Reading side-chain swaps in an antibody Fv against an AA1-like protein

The surface this Fv covered, on an AA1-like domain-containing protein from Hypocreales, was a patch of strands rich in aromatic side chains, edged by polar and charged loop residues and by the C-terminal end of the sequence shown. Nothing here was tested at the bench: the structures and outcomes were all computed predictions.

Target: MRAFTAITALFAAAVAAAPAPPKEDVWVSNFLVRKTSGVDGTAVQVVSFDIPSFHCEVSNPDFPSAATQCEGGSTYFFSLVPSTEEGVEFGLEITRYFKDGSVLFGSGAVPTVCRAGGNGATDYVCTQTTPVGIFIFPQ

Starting Fv: VH: QVQLVQSGAEVKKPGASVKVSCKASGYTFTDWGIHWVRQAPGQGLEWMGRIQPESGSAKYAPRLQDRVTMTRDTSTSTVYMELSSLRSEDTAVYYCARLYGAERDYWGQGTTVTVSS VL: DVVMTQSPLSLPVTLGQPASISCKSSQSLEILEGMTFLNWFQQRPGQSPRRLIYEASSRVSGVPDRFSGSGSGTDFTLKISRVEAEDVGVYYCMQHLDLIYTFGQGTRLEIK

Here is the predicted structure of the unmutated complex.
Amino acid sequence: MRAFTAITALFAAAVAAAPAPPKEDVWVSNFLVRKTSGVDGTAVQVVSFDIPSFHCEVSNPDFPSAATQCEGGSTYFFSLVPSTEEGVEFGLEITRYFKDGSVLFGSGAVPTVCRAGGNGATDYVCTQTTPVGIFIFPQ
Amino acid sequence: QVQLVQSGAEVKKPGASVKVSCKASGYTFTDWGIHWVRQAPGQGLEWMGRIQPESGSAKYAPRLQDRVTMTRDTSTSTVYMELSSLRSEDTAVYYCARLYGAERDYWGQGTTVTVSS
Amino acid sequence: DVVMTQSPLSLPVTLGQPASISCKSSQSLEILEGMTFLNWFQQRPGQSPRRLIYEASSRVSGVPDRFSGSGSGTDFTLKISRVEAEDVGVYYCMQHLDLIYTFGQGTRLEIK
Repeated sequence: MRAFTAITALFAAAVAAAPAPPKEDVWVSNFLVRKTSGVDGTAVQVVSFDIPSFHCEVSNPDFPSAATQCEGGSTYFFSLVPSTEEGVEFGLEITRYFKDGSVLFGSGAVPTVCRAGGNGATDYVCTQTTPVGIFIFPQ
Repeated sequence: QVQLVQSGAEVKKPGASVKVSCKASGYTFTDWGIHWVRQAPGQGLEWMGRIQPESGSAKYAPRLQDRVTMTRDTSTSTVYMELSSLRSEDTAVYYCARLYGAERDYWGQGTTVTVSS
Repeated sequence: DVVMTQSPLSLPVTLGQPASISCKSSQSLEILEGMTFLNWFQQRPGQSPRRLIYEASSRVSGVPDRFSGSGSGTDFTLKISRVEAEDVGVYYCMQHLDLIYTFGQGTRLEIK
């Protein structure tokens, strides 16, 4: 009885008291951008992707995009941005909010291959070529 | 224990630049953003910006964006804030801080910068 | 840009009496239901600021229970139920929506 109670209290206390990690690796999959690219620049019709537990999508954003909440009441927000990596067009900025007022933020390039979208000569659908992890850090 | 130790007071003329340092200890420097907040004499707090030491990426208050630059040196666990084209209204105490929300805030001691002709 | 507006800017209070400070933001500080990116800071004379309240109403550990925060959306209030001599200082609301931090102008609390 006493040993069982002590073990249970220890496990519950340890689980309840464990701090969140100071950073997070956000795994991005199924990234897709539909765009029009021509002499007037790039216009985005859709950006969509998945992270664990949530789908993230926005239609007709500016580029770079304003921060947008992922679906399902998610604490994750994203912005579509130009990539800083040579040879990669798109990047994502990822933000995660916590109730204690802390915020994690990071960015990373998302490599794509683009194919004709079928709605004119400047219409493209760009899809992710490799899974990526985006580290987000306390702000 | 977490500490943020700032460089000493500075006296500058209008048009010059100032670079204030903030040395962090007692935690993993690259895991946490560092903010800069200033306070002119008798005035309120003004957030200047933040740098993430891992990436070196910074965001700045829009009012200061054209004049402020934040950098870091991960080998010395030090963040720098440089403010250019100084004016008399830039006279203030400049704080670095780790502002991670509830219960994990740490502030530097402050650095007085005086801009006078 | 989010603008944070405090009132009053000066608040003389008799010891032992309540005090109330208002903060209004130019846009909602709620991103998710139940998450509000509004904080209250205290700066005592000659000291660095310290956080009193996070998430609009949650007290930081070690902050006396005479301090309370309330509000949602764009309208927020800090209350001190009974002002003590050590409460003299300047109080700031602060928002951190979209990783841009904005302080209110500050409210100077003094004992009259």

HC and LC mark the binder's heavy and light chains, and numbering is sequential along each chain rather than following an antibody scheme. Each mutant was made from, and compared with, the best design up to that point, called the parent.

1. HC E54Q removed the charge from a CDR-H2 glutamate that lay against target F137. The mutant's predicted affinity was about the same as the parent's, so the swap was not kept. Glutamine rested on the same ring, suggesting that this contact did not need the charge.

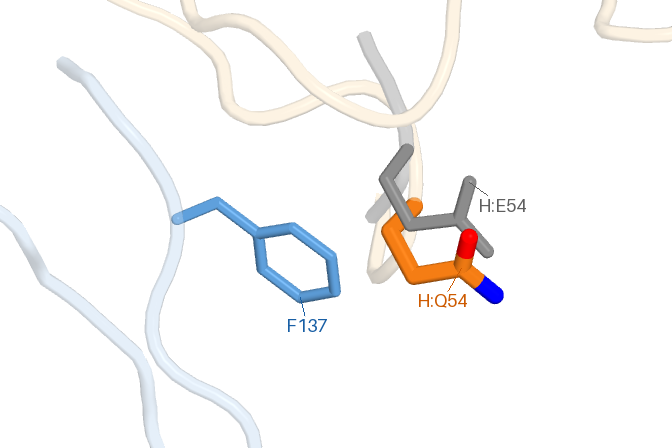
HC E54Q beside target F137, with the old side chain gray, the new one orange and the target blue. The close-ups each come from a single predicted structure, whose polar contacts are dashed; the description keeps to bonds found in a majority of the models.

2. LC G34K put a lysine on a CDR-L1 glycine that only grazed target K99. This mutant was predicted to engage the target less tightly than the parent and was dropped. It could not be placed reliably, but a positive charge beside target K99, or the loss of glycine's flexibility, may have hurt.

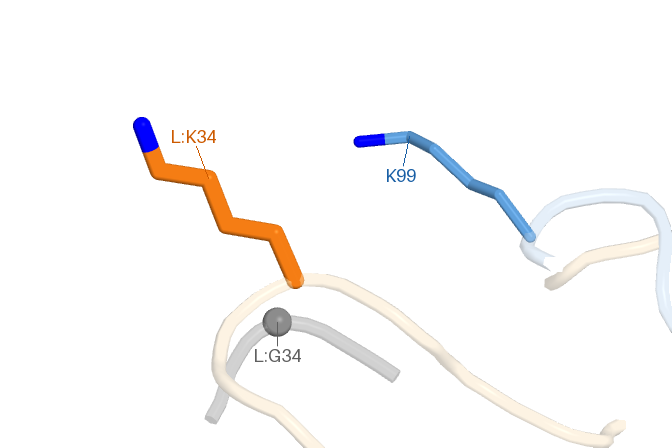
LC G34K shown with target K99.

3. HC Q52F, HC L99S and LC M35W came together. HC Q52 had leaned on target F137, HC L99 had brushed target Q139, and LC M35 had nestled among target T75, Y97, F98 and K99. Predicted affinity worsened, and the parent stayed. No dependable pose emerged. Tryptophan may have been too bulky for the flexible methionine's niche, but no single swap could be blamed.

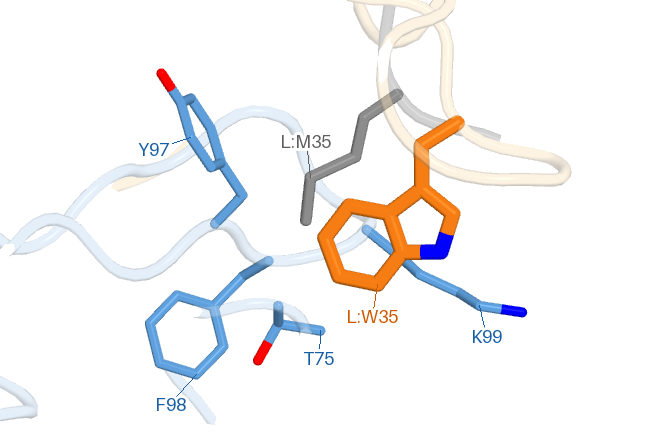
LC M35W among target T75, Y97, F98 and K99.

4. HC G33E replaced a CDR-H1 glycine just within reach of target P138 and Q139. Modelled affinity was lower than the parent's, so glycine stayed. The mutant's placement was uncertain; plausibly a long, acidic side chain fitted poorly so near the end of the target chain.

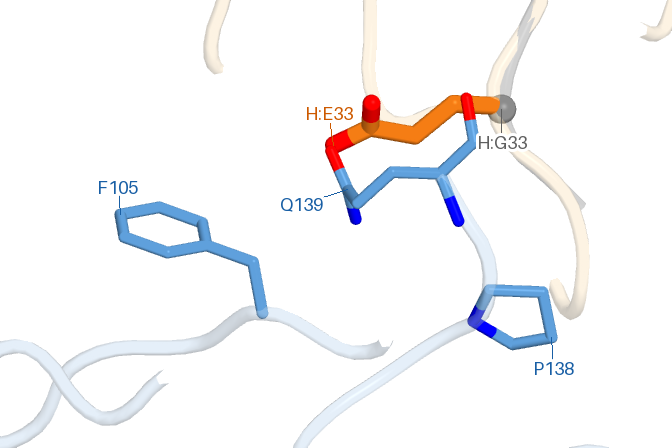
HC G33E laid onto the parent's pose, with target F105, P138 and Q139.

5. HC A102S added a hydroxyl to a CDR-H3 alanine whose backbone hydrogen-bonded to that of target D100. The mutant was predicted to hold the target more tightly and became the parent. Serine both hydrogen-bonded to target D100 and packed against it. A small donor suits an aspartate, which probably outweighed the contacts LC L32 lost with target Q69, G73 and S74.

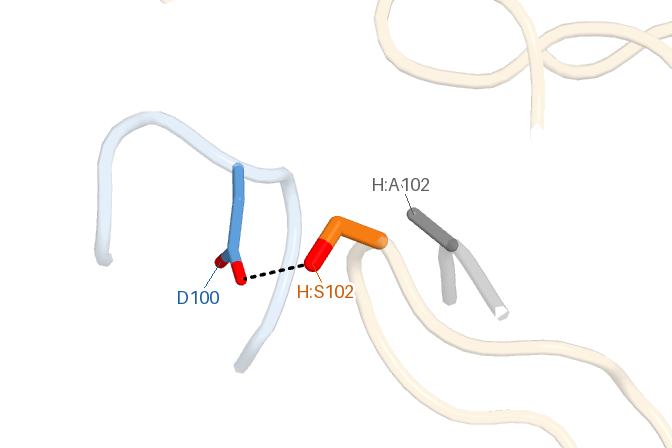
HC A102S at target D100, with the earlier binder laid onto the mutant's pose.

6. HC L99T changed the CDR-H3 leucine that skimmed target Q139. Predicted affinity improved, and the swap was carried forward. Threonine made equally little contact, so the interface did not explain the gain. A smaller, beta-branched residue may have supported the loop differently.

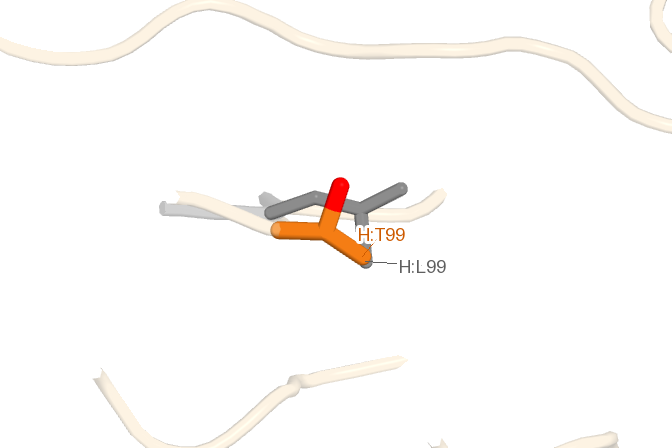
HC L99T, with no target residue close enough to draw.

7. HC G33A added a methyl group to the glycine that lightly touched target P138 and Q139. Computed affinity was about level with the parent's, and the parent stayed. Alanine settled against target Q139, LC L99 reached the same residue and LC F37 met target V103, while HC Y100 left target P21. The site apparently accepted a methyl more readily than a glutamate, though the added contacts brought no net benefit.

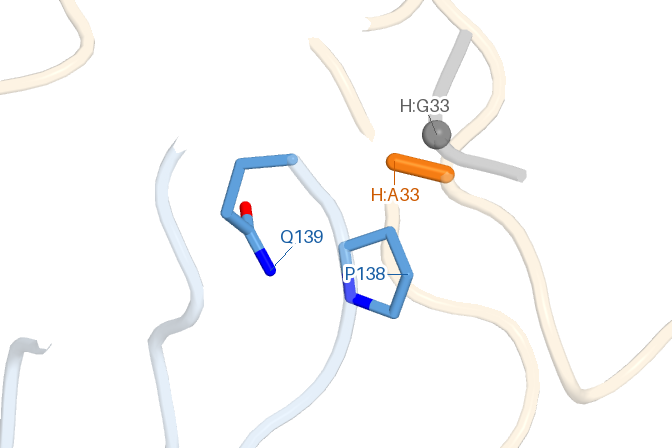
HC G33A beside target P138 and Q139.

8. HC E54P, HC K59R and HC G101L were combined. In this parent, HC E54 formed a salt bridge with target K23 and lay on target F137, HC K59 paired with target E93, and HC G101 grazed target D100, G101 and S102. The mutant was predicted to bind far less tightly and was discarded. Without a trustworthy pose, the cause stayed open: proline removed a charge and may have distorted CDR-H2, while leucine may have crowded CDR-H3.

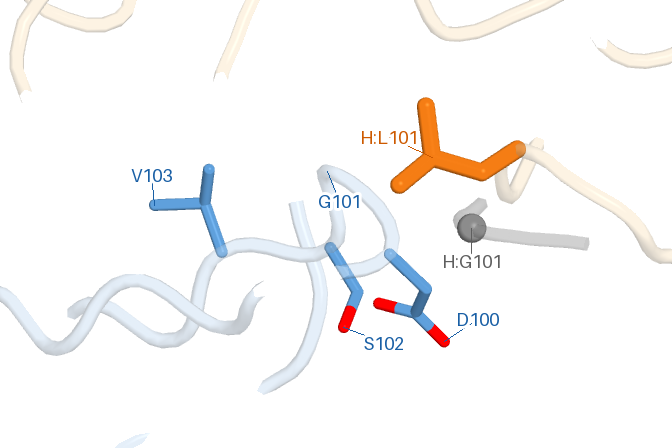
HC G101L with target D100, G101, S102 and V103.

9. LC E55L replaced a CDR-L2 glutamate at the fringe of target K99, D100 and G101. Modelled affinity worsened, so glutamate was retained. Leucine pressed against target D100 and G101, while LC H96 lost its contact with that glycine. A hydrocarbon side chain probably suited this charged turn less well than an acid near target K99.

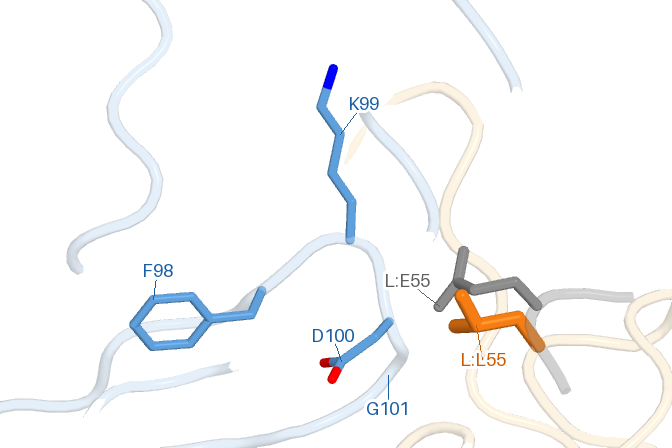
LC E55L next to target F98, K99, D100 and G101.

10. HC G33A returned alongside LC V60L and LC H96L. HC G33 had brushed target P138 and Q139, LC V60 had no consistent target contact, and LC H96 had rested on target G101. Predicted affinity was higher than the parent's, and all three swaps were kept. Alanine again met target Q139, LC L60 stayed off the interface, and LC L96 only skimmed target G101. Since alanine alone had been neutral, the gain presumably involved one or both LC swaps, perhaps together with it, but the contacts did not show how.

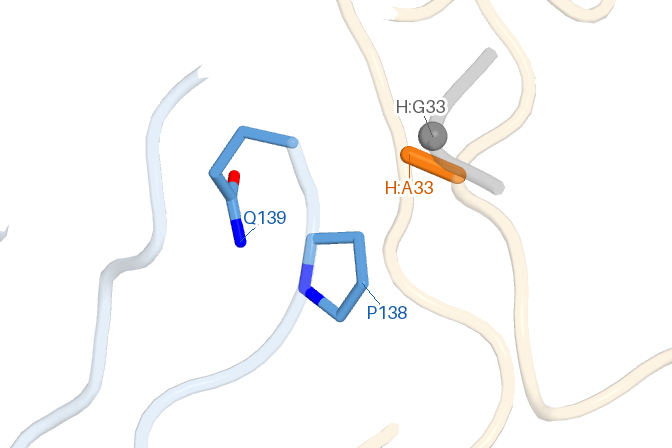
HC G33A in the triple mutant, with target P138 and Q139.

11. HC G101S altered only the CDR-H3 glycine lying loosely against target D100, G101 and S102. The mutant was predicted to engage less tightly than the parent and was set aside. The new serine contacted target S102, but neighbouring HC S102 lost its backbone hydrogen bond to target D100. Glycine probably allowed a loop shape that even a small side chain disturbed.

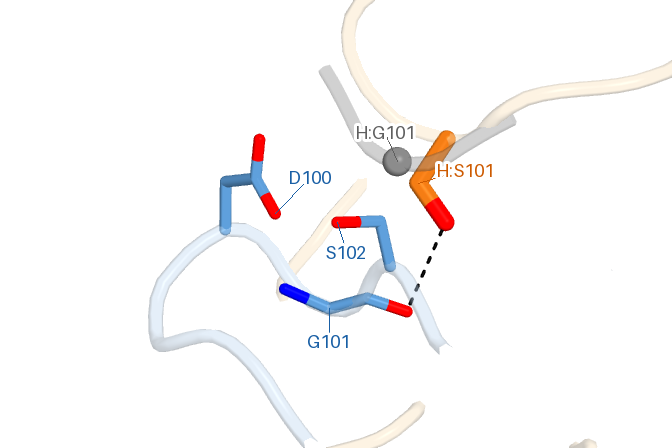
HC G101S facing target D100, G101 and S102.

12. HC W32Y exchanged a CDR-H1 tryptophan that sat against target P21 for a smaller aromatic. Computed affinity improved, making this the parent. Tyrosine had no persistent target contact, so direct packing did not account for the result. The smaller ring may have let the surrounding loop sit more comfortably.

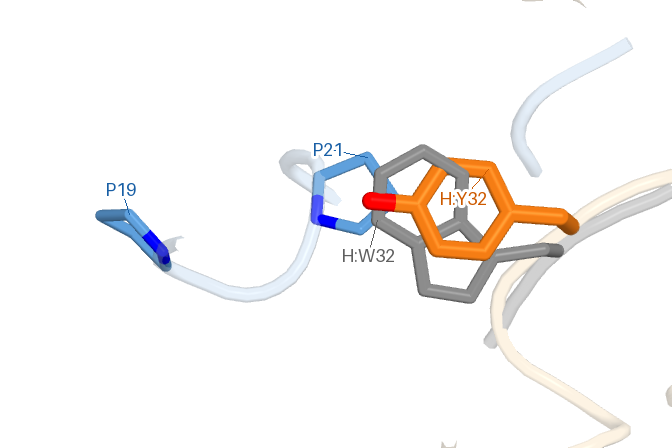
HC W32Y shown with target P19 and P21.

13. HC D31P replaced the CDR-H1 aspartate that formed a salt bridge with target K23. Predicted affinity was far lower than the parent's, and aspartate stayed. Proline lay against target P22 instead. HC Y32 and LC L99 picked up target P138 and Q139, respectively, while HC K59 left target F105 and HC Y100 left target Q139. Losing the charge pair and constraining the backbone were both likely costs.

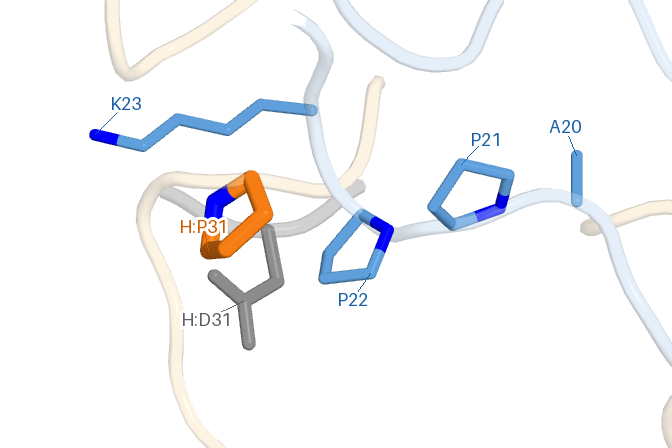
HC D31P alongside target A20, P21, P22 and K23.

14. HC S102Y put a large ring in place of the serine that held target D100 through backbone and side-chain hydrogen bonds. The modelled mutant bound less tightly than the parent and was not kept. Tyrosine still touched target D100 but made neither bond, and HC Q52 lost its hydrogen bond to the backbone of target P138. A salt bridge from HC K59 to target E93 did not compensate. The hydroxyl apparently helped when held close to the backbone.

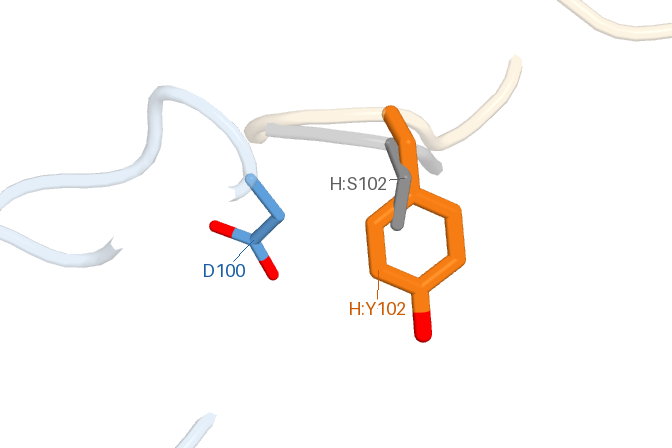
HC S102Y at target D100.

15. HC Y100E replaced a CDR-H3 tyrosine spread across target S102, P138 and Q139. Predicted affinity was roughly maintained, and the parent stayed. Glutamate contacted target P19, and CDR-H1 engaged more, including a backbone hydrogen bond between HC A33 and target P138. Meanwhile HC R50, Q52 and S55 each gave up a contact with the target's last residues. These shifts may have cancelled out.

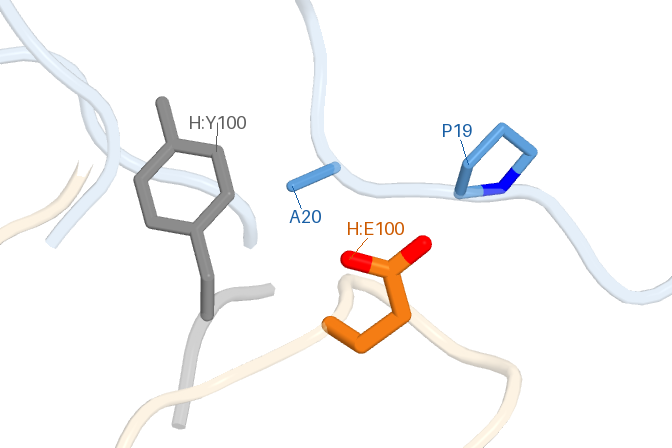
HC Y100E near target P19 and A20, with the parent laid onto the mutant's pose.

16. HC K59N, HC G101Q and LC Y54N came as a set. HC K59 had rested on target F105, HC G101 had grazed target D100, G101 and S102, and the framework residue LC Y54 had leaned on target D100. Computed affinity was far below the parent's, and none was kept. HC N59 only brushed target Q139, HC Q101 hydrogen-bonded to target S102, and LC N54 bonded to the backbone of target D100. However, HC S102 lost its backbone bond to target D100, and HC Q52 its bond to target P138. The resemblance to HC G101S made the glycine swap a suspect, though lost packing at the other two sites could also have mattered.

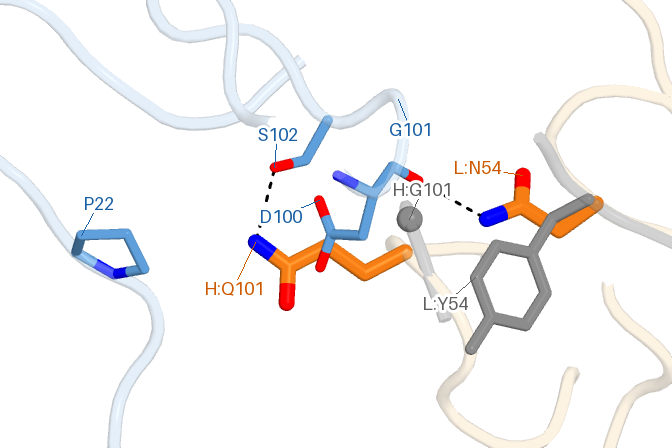
HC G101Q and LC Y54N with target P22, D100, G101 and S102.

The best design overall was mutant 12, carrying HC W32Y, G33A, L99T and A102S with LC V60L and H96L. It was predicted to bind far better than the starting Fv, with moderate confidence in the modelled interface.

Final Fv: VH: QVQLVQSGAEVKKPGASVKVSCKASGYTFTDYAIHWVRQAPGQGLEWMGRIQPESGSAKYAPRLQDRVTMTRDTSTSTVYMELSSLRSEDTAVYYCARTYGSERDYWGQGTTVTVSS VL: DVVMTQSPLSLPVTLGQPASISCKSSQSLEILEGMTFLNWFQQRPGQSPRRLIYEASSRLSGVPDRFSGSGSGTDFTLKISRVEAEDVGVYYCMQLLDLIYTFGQGTRLEIK

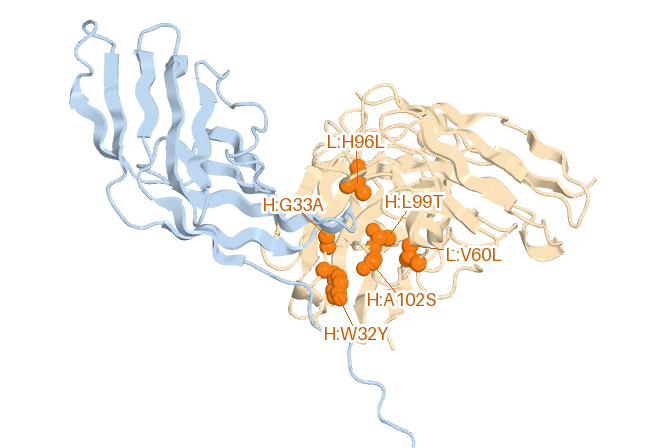
The whole final complex, with the target pale blue, the binder pale orange and the side chains that differ from the start as orange spheres.

Taken together, the predictions favored a binder that met the turn around target D100 with a small hydrogen-bonding residue, serine at HC 102, preceded by glycine at HC 101. They also favored acids near target lysines: HC D31 for K23 and LC E55 for K99. At the target's C-terminal end, HC H35, R50 and Q52 supplied hydrogen bonds, with a small residue fitting at HC 33. Hydrophobic LC I31, M35, F37 and L99 covered the strands around target F77, Y97, F98, V103 and F105, although none was varied alone. Threonine at HC 99 and tyrosine at HC 32 were preferred despite little direct contact, while HC 54 tolerated glutamine and HC 100 glutamate.

The predictions disfavored a side chain at HC 101, a large ring at HC 102, glutamate at HC 33, proline at HC 31, lysine at LC 34 and leucine at LC 55. New contacts alone were a poor guide to predicted affinity, especially when they came at the expense of the hydrogen bonds to target D100 or the salt bridge to target K23.